Fitting an antibody to a Thermosphaera aggregans DNA-binding protein

A surface that mixes acidic, basic and nonpolar side chains poses a chemical problem: a binder must cover the greasy parts without stripping water from charges that it leaves unpaired. The target here, a DNA-binding protein from Thermosphaera aggregans, presented such a surface across helices and loops, and the binder was an antibody Fv. All structures and outcomes below came from computer prediction, with nothing measured in a laboratory.

Target sequence: MEKDIEKLKKEIISLIDESTLPVIKEAFYSNPDVEAVMEKLYEQWESNNHAGIPLDYATYEELLLLHKVAKKVVNSPHEELSRSRMRRAMGLPEKTEEKKSGWKRLFKKA

Starting antibody: VH: QVKLVESGGGVVQPGRSLRLSCEASGFGFSNSASHWVRQAPGKGLEWVAVIGSKGSKKYYADSVKGRFTISRDNSKNTVFMQMDSLRAEDTAVYYCHRIDFPGGRFFFYWGQGTLVTVSS VL: DIQMTQSPSTLSASVGDRVTITCRASQSVSDYLAWYQQKAGKAPKLLIYKADYLESGVPSRFSGSGSETDFTLTISSLQPDDVATYYCQQYYDNKITFGQGTKVEIK

Backbone model:
């Protein structure tokens, strides 16, 4: 179980963060399901004084979701990006960054 | 706010070596792919190399392949470029450059640049 | 490798003129295109990203358009502060590449 968690974290990092292609990061982090998970992880990471990395705060179930999306994104980044944009346009509520402010506030610019 | 600072530039003779460093810091900083981009005096911007966030994926411009080596030490938040067999045409300001998507939008970062002069 | 062809190489215009700079990619880069302004002795300054998104703090007289292979930077009313060299950058590929630059001068 613990080895499966570490394996999933390493695979997600390798697929997404180690990629040199900007579209892969955009497609992954723009996925609405990923966005919801990462919002929670960044809040936990911030409240723990930035100890470790955000993925260290993920449950096994959250890592399975992130890993599944990461594999889809690497295989078809433009298609996955389009799907995420369509899901957002078709009426998923857009959360305001200011109100949900954790990790998005950290990266906002004036 | 992420800040990039290059160092290691200087004046060297052809055939010699230099090692450039780019230290990253700042609030919200995360490890991301890092590029070197250079600009010869009076010339345009030329991409040189990229390294992935863990340092295993590396790509080089044909003009430097075999002579330049990009690397990183994430414990120091530093990216390096070892430049061997330097030539006069390598004379340029070298910029550290990153493009990242932490969520929401793309962010583009540039250092101030470090000058490398290769002359006899 | 994706080649970026920028035109014109130099451009001279009067204050208040509309200025248009074009950038063509040798293959599709989707909307992964950025425009930069660079003044002598400085790092490039981001103006536009994702082809048409204006960077924070950039005057609204700057705009971008285009997708895939053909992109345009427009300055609606040229100002003295806009004297600079302008570059497009594709970031679709891991080997990011730049146009050769457009030097903008005032008559």

Numbering runs sequentially along each chain, without an antibody numbering scheme. Antibody residues are marked VH or VL, and the parent sequence means the best design at that point.

1. Per the model, binding after VL Y32→R moved sharply downward relative to the parent sequence. This CDR-L1 tyrosine had rested against target V23 and hydrogen-bonded to target E26. Arginine can pair with glutamate, but it lacks a ring to cover valine, which may have mattered. The variant could not be placed reliably, so its contacts were unknown, and it was dropped.

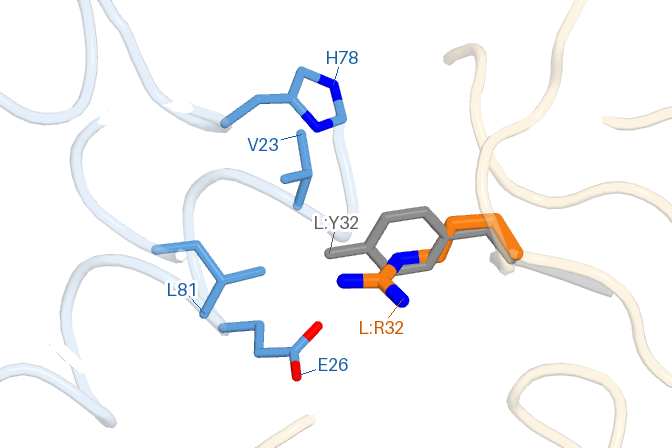
VL Y32→R laid onto the parent's pose near target V23, E26, H78 and L81, with the old side chain gray, the new one orange and target residues blue. These views use one predicted model apiece and draw its polar contacts as dashes; some don't hold up in repeat predictions, and the text doesn't count them.

2. The VL Y32→F variant was predicted to bind less tightly than the parent sequence. Phenylalanine kept the contact with target V23 and also reached target P22 and L81, but without a hydroxyl it lost the hydrogen bond to target E26. Added nonpolar contact apparently did not repay that loss, and tyrosine stayed.

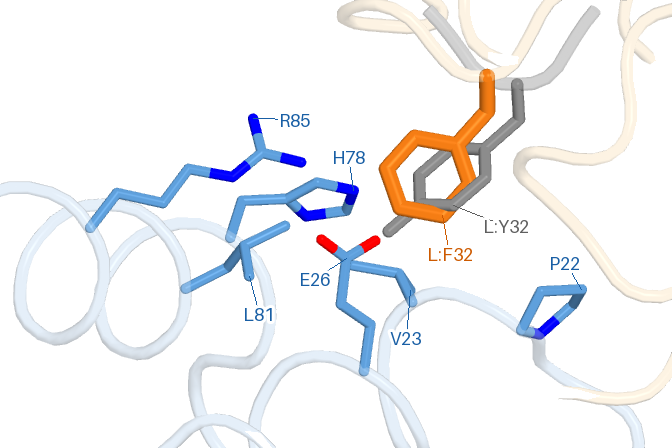
VL Y32→F beside target P22, V23, E26, H78, L81 and R85.

3. If tested, VH F106→Y was expected to come out behind the parent sequence. This CDR-H3 phenylalanine had lain against target P22 and E26, whereas the variant had no dependable binding geometry. A hydroxyl needs both room and a polar partner, and this spot may have lacked one or the other. Phenylalanine was retained.

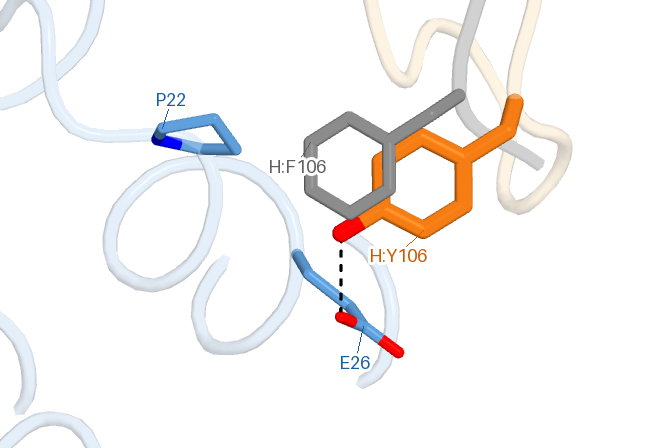
VH F106→Y beside target P22 and E26.

4. Introducing VH S32→D/VH G103→F gave a steep decline in predicted binding. The CDR-H1 serine had only grazed target K25, and the CDR-H3 glycine had brushed target Y29 and W103. One replacement added charge, while the other added bulk and restricted the backbone. With both made together and the resulting pose uncertain, neither could be singled out, and both were discarded.

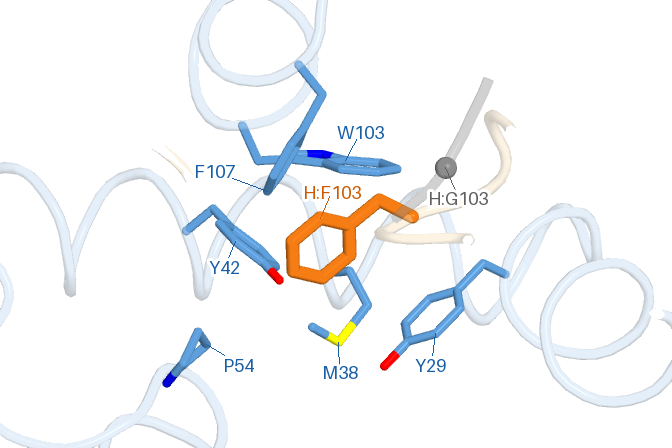
VH G103→F laid onto the parent's pose near target Y29, M38, Y42, P54, W103 and F107.

5. Introduced into the parent sequence, VH F101→Y produced a gain in modelled binding. Both rings at this CDR-H3 position sat against target K25, E26 and Y29, so the contacts alone did not explain the gain. The antibody shifted on the target, and a hydroxyl may have suited these partly polar neighbours. This variant became the parent sequence.

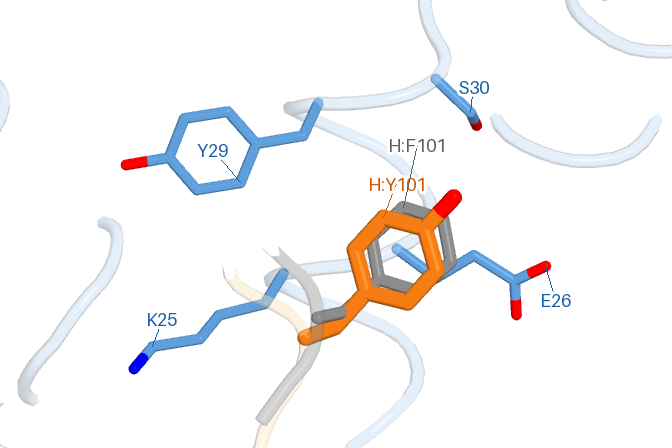
VH F101→Y beside target K25, E26, Y29 and S30.

6. After VH F106→I/VL K50→E, computed binding fell far below that of the parent sequence. The CDR-L2 lysine had formed a salt bridge with target E26 while lying near the like charge of target R85. Glutamate might have suited that arginine, but would probably have repelled target E26. Meanwhile, isoleucine removed the flat ring covering target P22 and E26. No reliable pose emerged, either replacement could have been responsible, and neither was kept.

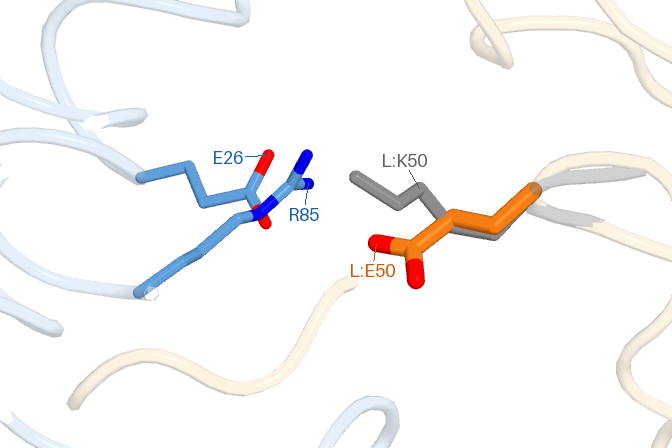
VL K50→E laid onto the parent's pose near target E26 and R85.

7. The VH K54→L variant formed a tighter predicted complex than the parent sequence. In CDR-H2, lysine had leaned on target E18 without forming a salt bridge. Leucine kept that contact, reached target I13 and S14, and made a backbone hydrogen bond to target E18. A nonpolar side chain plausibly matched this stretch of helix better, leaving the backbone to engage the glutamate. Although the pose shifted and VL Y92 lost its packing against target H78, the replacement was carried forward.

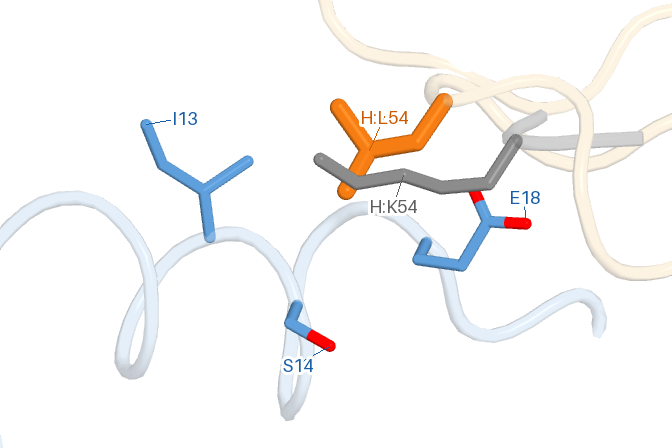
VH K54→L beside target I13, S14 and E18.

8. In a test, VL D31→K was expected to finish about level with the parent sequence. The CDR-L1 aspartate had touched target M86, while lysine found no lasting partner. Tolerance of a full charge reversal suggested that this position contributed little in that setting. Aspartate remained.

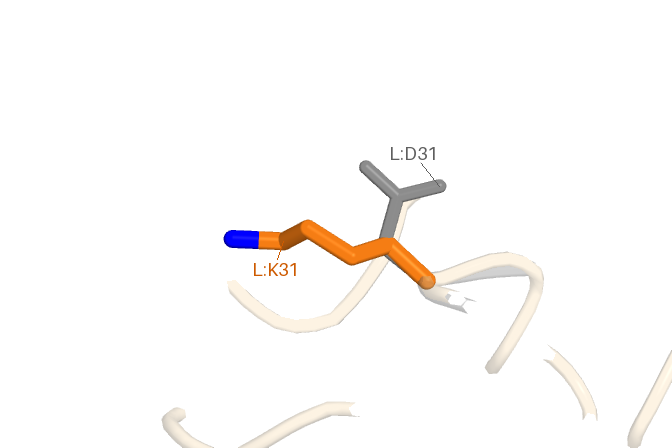
VL D31→K, with no target residue close enough to be drawn.

9. Introducing VL N94→L brought a decline in predicted binding. The CDR-L3 asparagine had contacted target L21, and leucine touched both target T20 and L21. Elsewhere, however, VH V50 lost contact with target T20, and VH G55 lost its backbone hydrogen bond to target E18. The extra local contact seemed to come at the expense of CDR-H2, and the variant was set aside.

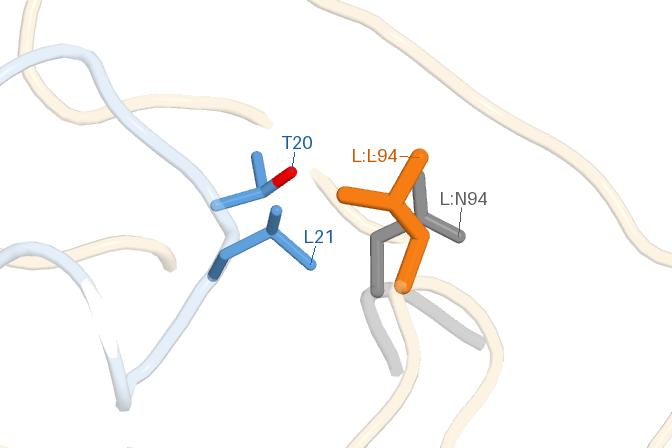
VL N94→L beside target T20 and L21.

10. Placed in the parent sequence, VH A33→D/VH I51→T produced a large loss in modelled binding. The CDR-H1 alanine had sat against target T20, and aspartate instead formed a salt bridge with target K25. In CDR-H2, isoleucine had skimmed target T20, and threonine made no consistent contact. The antibody shifted, gaining contacts with target P22, W103 and F107, but VH V50 left target T20 and VH S53 lost its hydrogen bonds to the backbone of target D17 and E18. Those losses probably outweighed the new salt bridge, though the two replacements were not separated. Both were rejected.

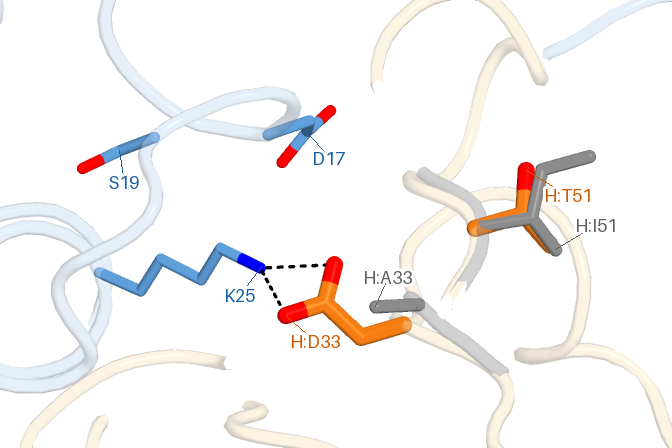
VH A33→D/VH I51→T beside target D17, S19 and K25.

11. According to the model, VH Y101→W moved binding downward from the parent sequence. By then the tyrosine contacted target K25, E26, Y29 and S30. Tryptophan kept all but target S30, and a new salt bridge between VL D52 and target K95 did not compensate. Tyrosine had now outranked both phenylalanine and tryptophan, suggesting that a single ring with a polar tip fitted best, and it stayed.

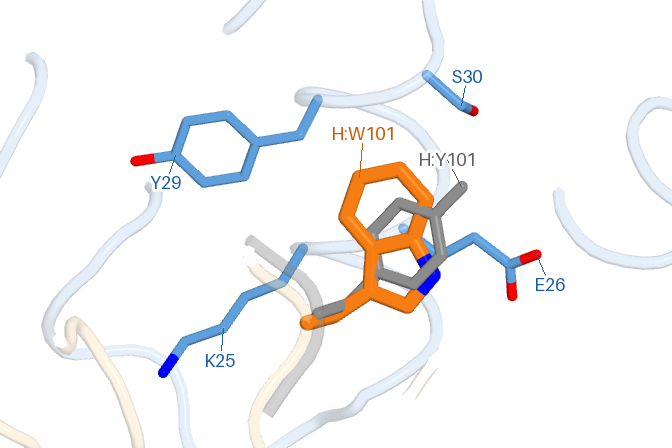
VH Y101→W beside target K25, E26, Y29 and S30.

12. The VH G103→Y/VL K95→E variant was predicted to bind more tightly than the parent sequence. Where the CDR-H3 glycine had scarcely reached target Y29, tyrosine lay against target W103 and K104, whose ring and long hydrocarbon stem can both suit an aromatic partner. VL position 95, in CDR-L3, had no stable target contact before or after. Packing also appeared between VH Q1 and target K109, VH F27 and target L106, and VL Y92 and target H78. The tyrosine offered the more visible explanation, but an indirect effect of the charge reversal could not be excluded. Both replacements were carried forward.

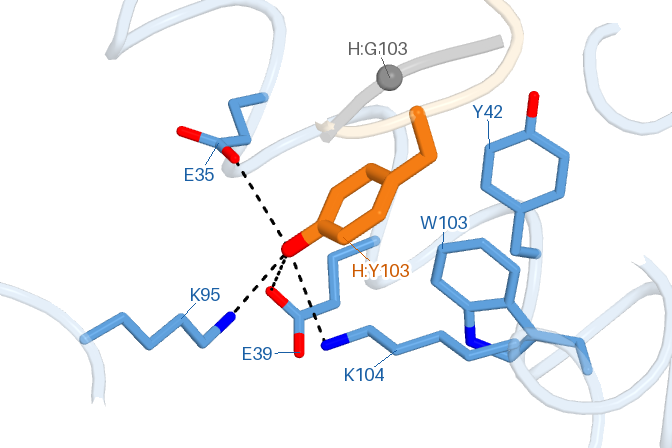
VH G103→Y beside target E35, E39, Y42, K95, W103 and K104.

13. If tested, VH Y103→G/VH F106→N was expected to trail the parent sequence. Glycine made only glancing contacts where tyrosine had covered target W103 and K104. Asparagine hardly reached target E26, where phenylalanine had covered target P22 and E26. Some contacts formed elsewhere, but VH Q1 lost its packing with target K109, as did VH F27 with target H50 and L106. Removing two rings probably left CDR-H3 too little surface to offer, and the parent sequence stood.

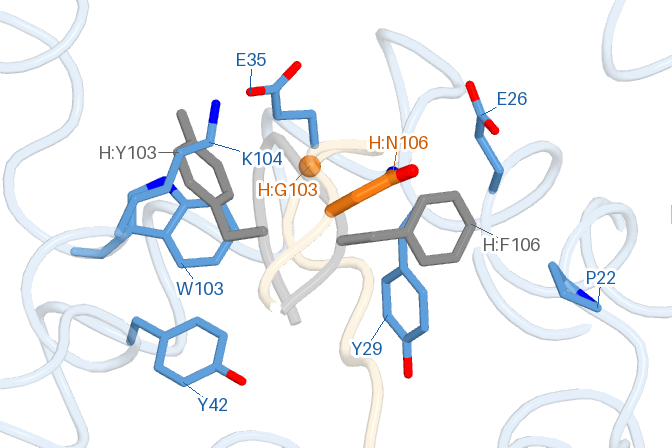
VH Y103→G/VH F106→N beside target P22, E26, Y29, E35, Y42, W103 and K104.

14. Introducing VH Y59→L/VL Y92→F led to a steep drop in computed binding. The CDR-H2 tyrosine had rested on target T20, which leucine no longer held. In CDR-L3, phenylalanine still lay against target H78 but could not hydrogen-bond to it. VH S53 gained packing with target D17, while packing with target L106 and K109 was lost. Each replacement removed an interaction, so the cost could not be assigned to either, and neither was kept.

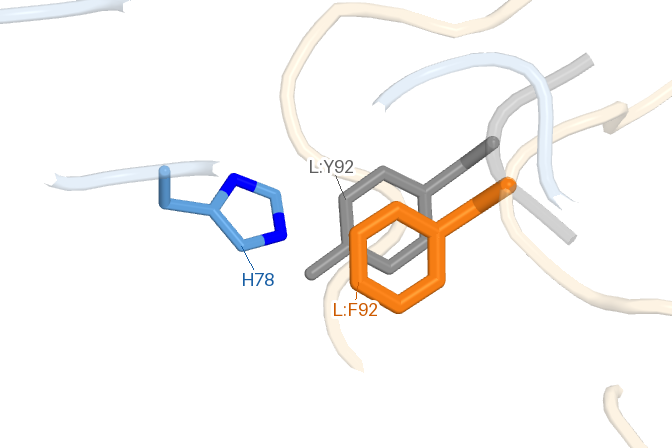
VL Y92→F beside target H78.

15. Introduced alone into the parent sequence, VH F106→N produced a large loss in predicted binding and was discarded. Asparagine held neither target P22 nor E26, and VH Y101 lost contact with target Y29 and S30, although VL Y32 gained packing against target E26. The phenylalanine may therefore have supported its loop as well as covering the target. This loss exceeded that of variant 13, which also had glycine at VH position 103, hinting that any benefit of tyrosine there depended on the rest of the loop.

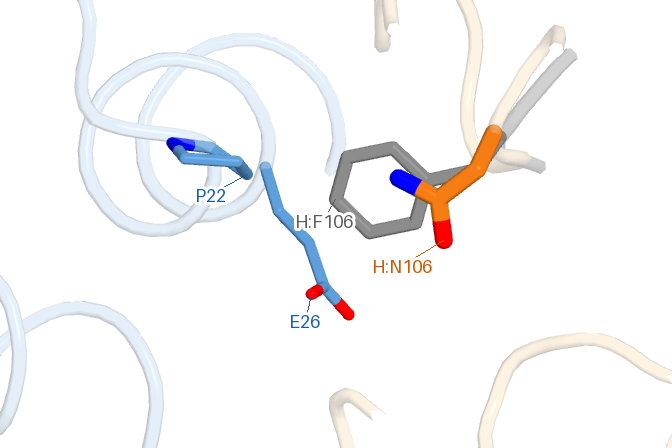
VH F106→N beside target P22 and E26.

The best design was variant 12, carrying VH K54→L/VH F101→Y/VH G103→Y/VL K95→E. Its predicted binding was far better than that of the starting antibody, and its interface was modelled with confidence.

Final antibody: VH: QVKLVESGGGVVQPGRSLRLSCEASGFGFSNSASHWVRQAPGKGLEWVAVIGSLGSKKYYADSVKGRFTISRDNSKNTVFMQMDSLRAEDTAVYYCHRIDYPYGRFFFYWGQGTLVTVSS VL: DIQMTQSPSTLSASVGDRVTITCRASQSVSDYLAWYQQKAGKAPKLLIYKADYLESGVPSRFSGSGSETDFTLTISSLQPDDVATYYCQQYYDNEITFGQGTKVEIK

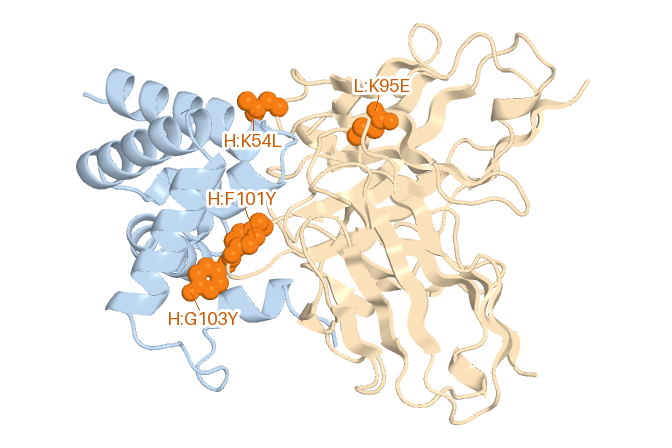
The whole final complex, with the target pale blue, the antibody pale orange and side chains that differ from the start as orange spheres.

Overall, the predictions favored aromatic cover for the target helix from P22 to S30, together with polar partners for target E26. That meant tyrosine at VH 101, phenylalanine at VH 106 and a hydrogen-bonding tyrosine at VL 32, with VL K50 supplying a salt bridge. From target I13 to L21, they favored leucine at VH 54, asparagine at VL 94 and intact CDR-H2 hydrogen bonds to target D17 and E18. Support for a small VH A33, for tyrosines at VH 59, VH 103 and VL 92, and for VL E95 was less direct, because it came from paired replacements.

The predictions argued against altering VH F106, leaving target E26 short of partners, or adding a local contact at the cost of CDR-H2's hold on target E18 and T20. They also argued against treating aromatic residues as interchangeable, since the hydroxyl favored at VH 101 and VL 32 was disfavored at VH 106.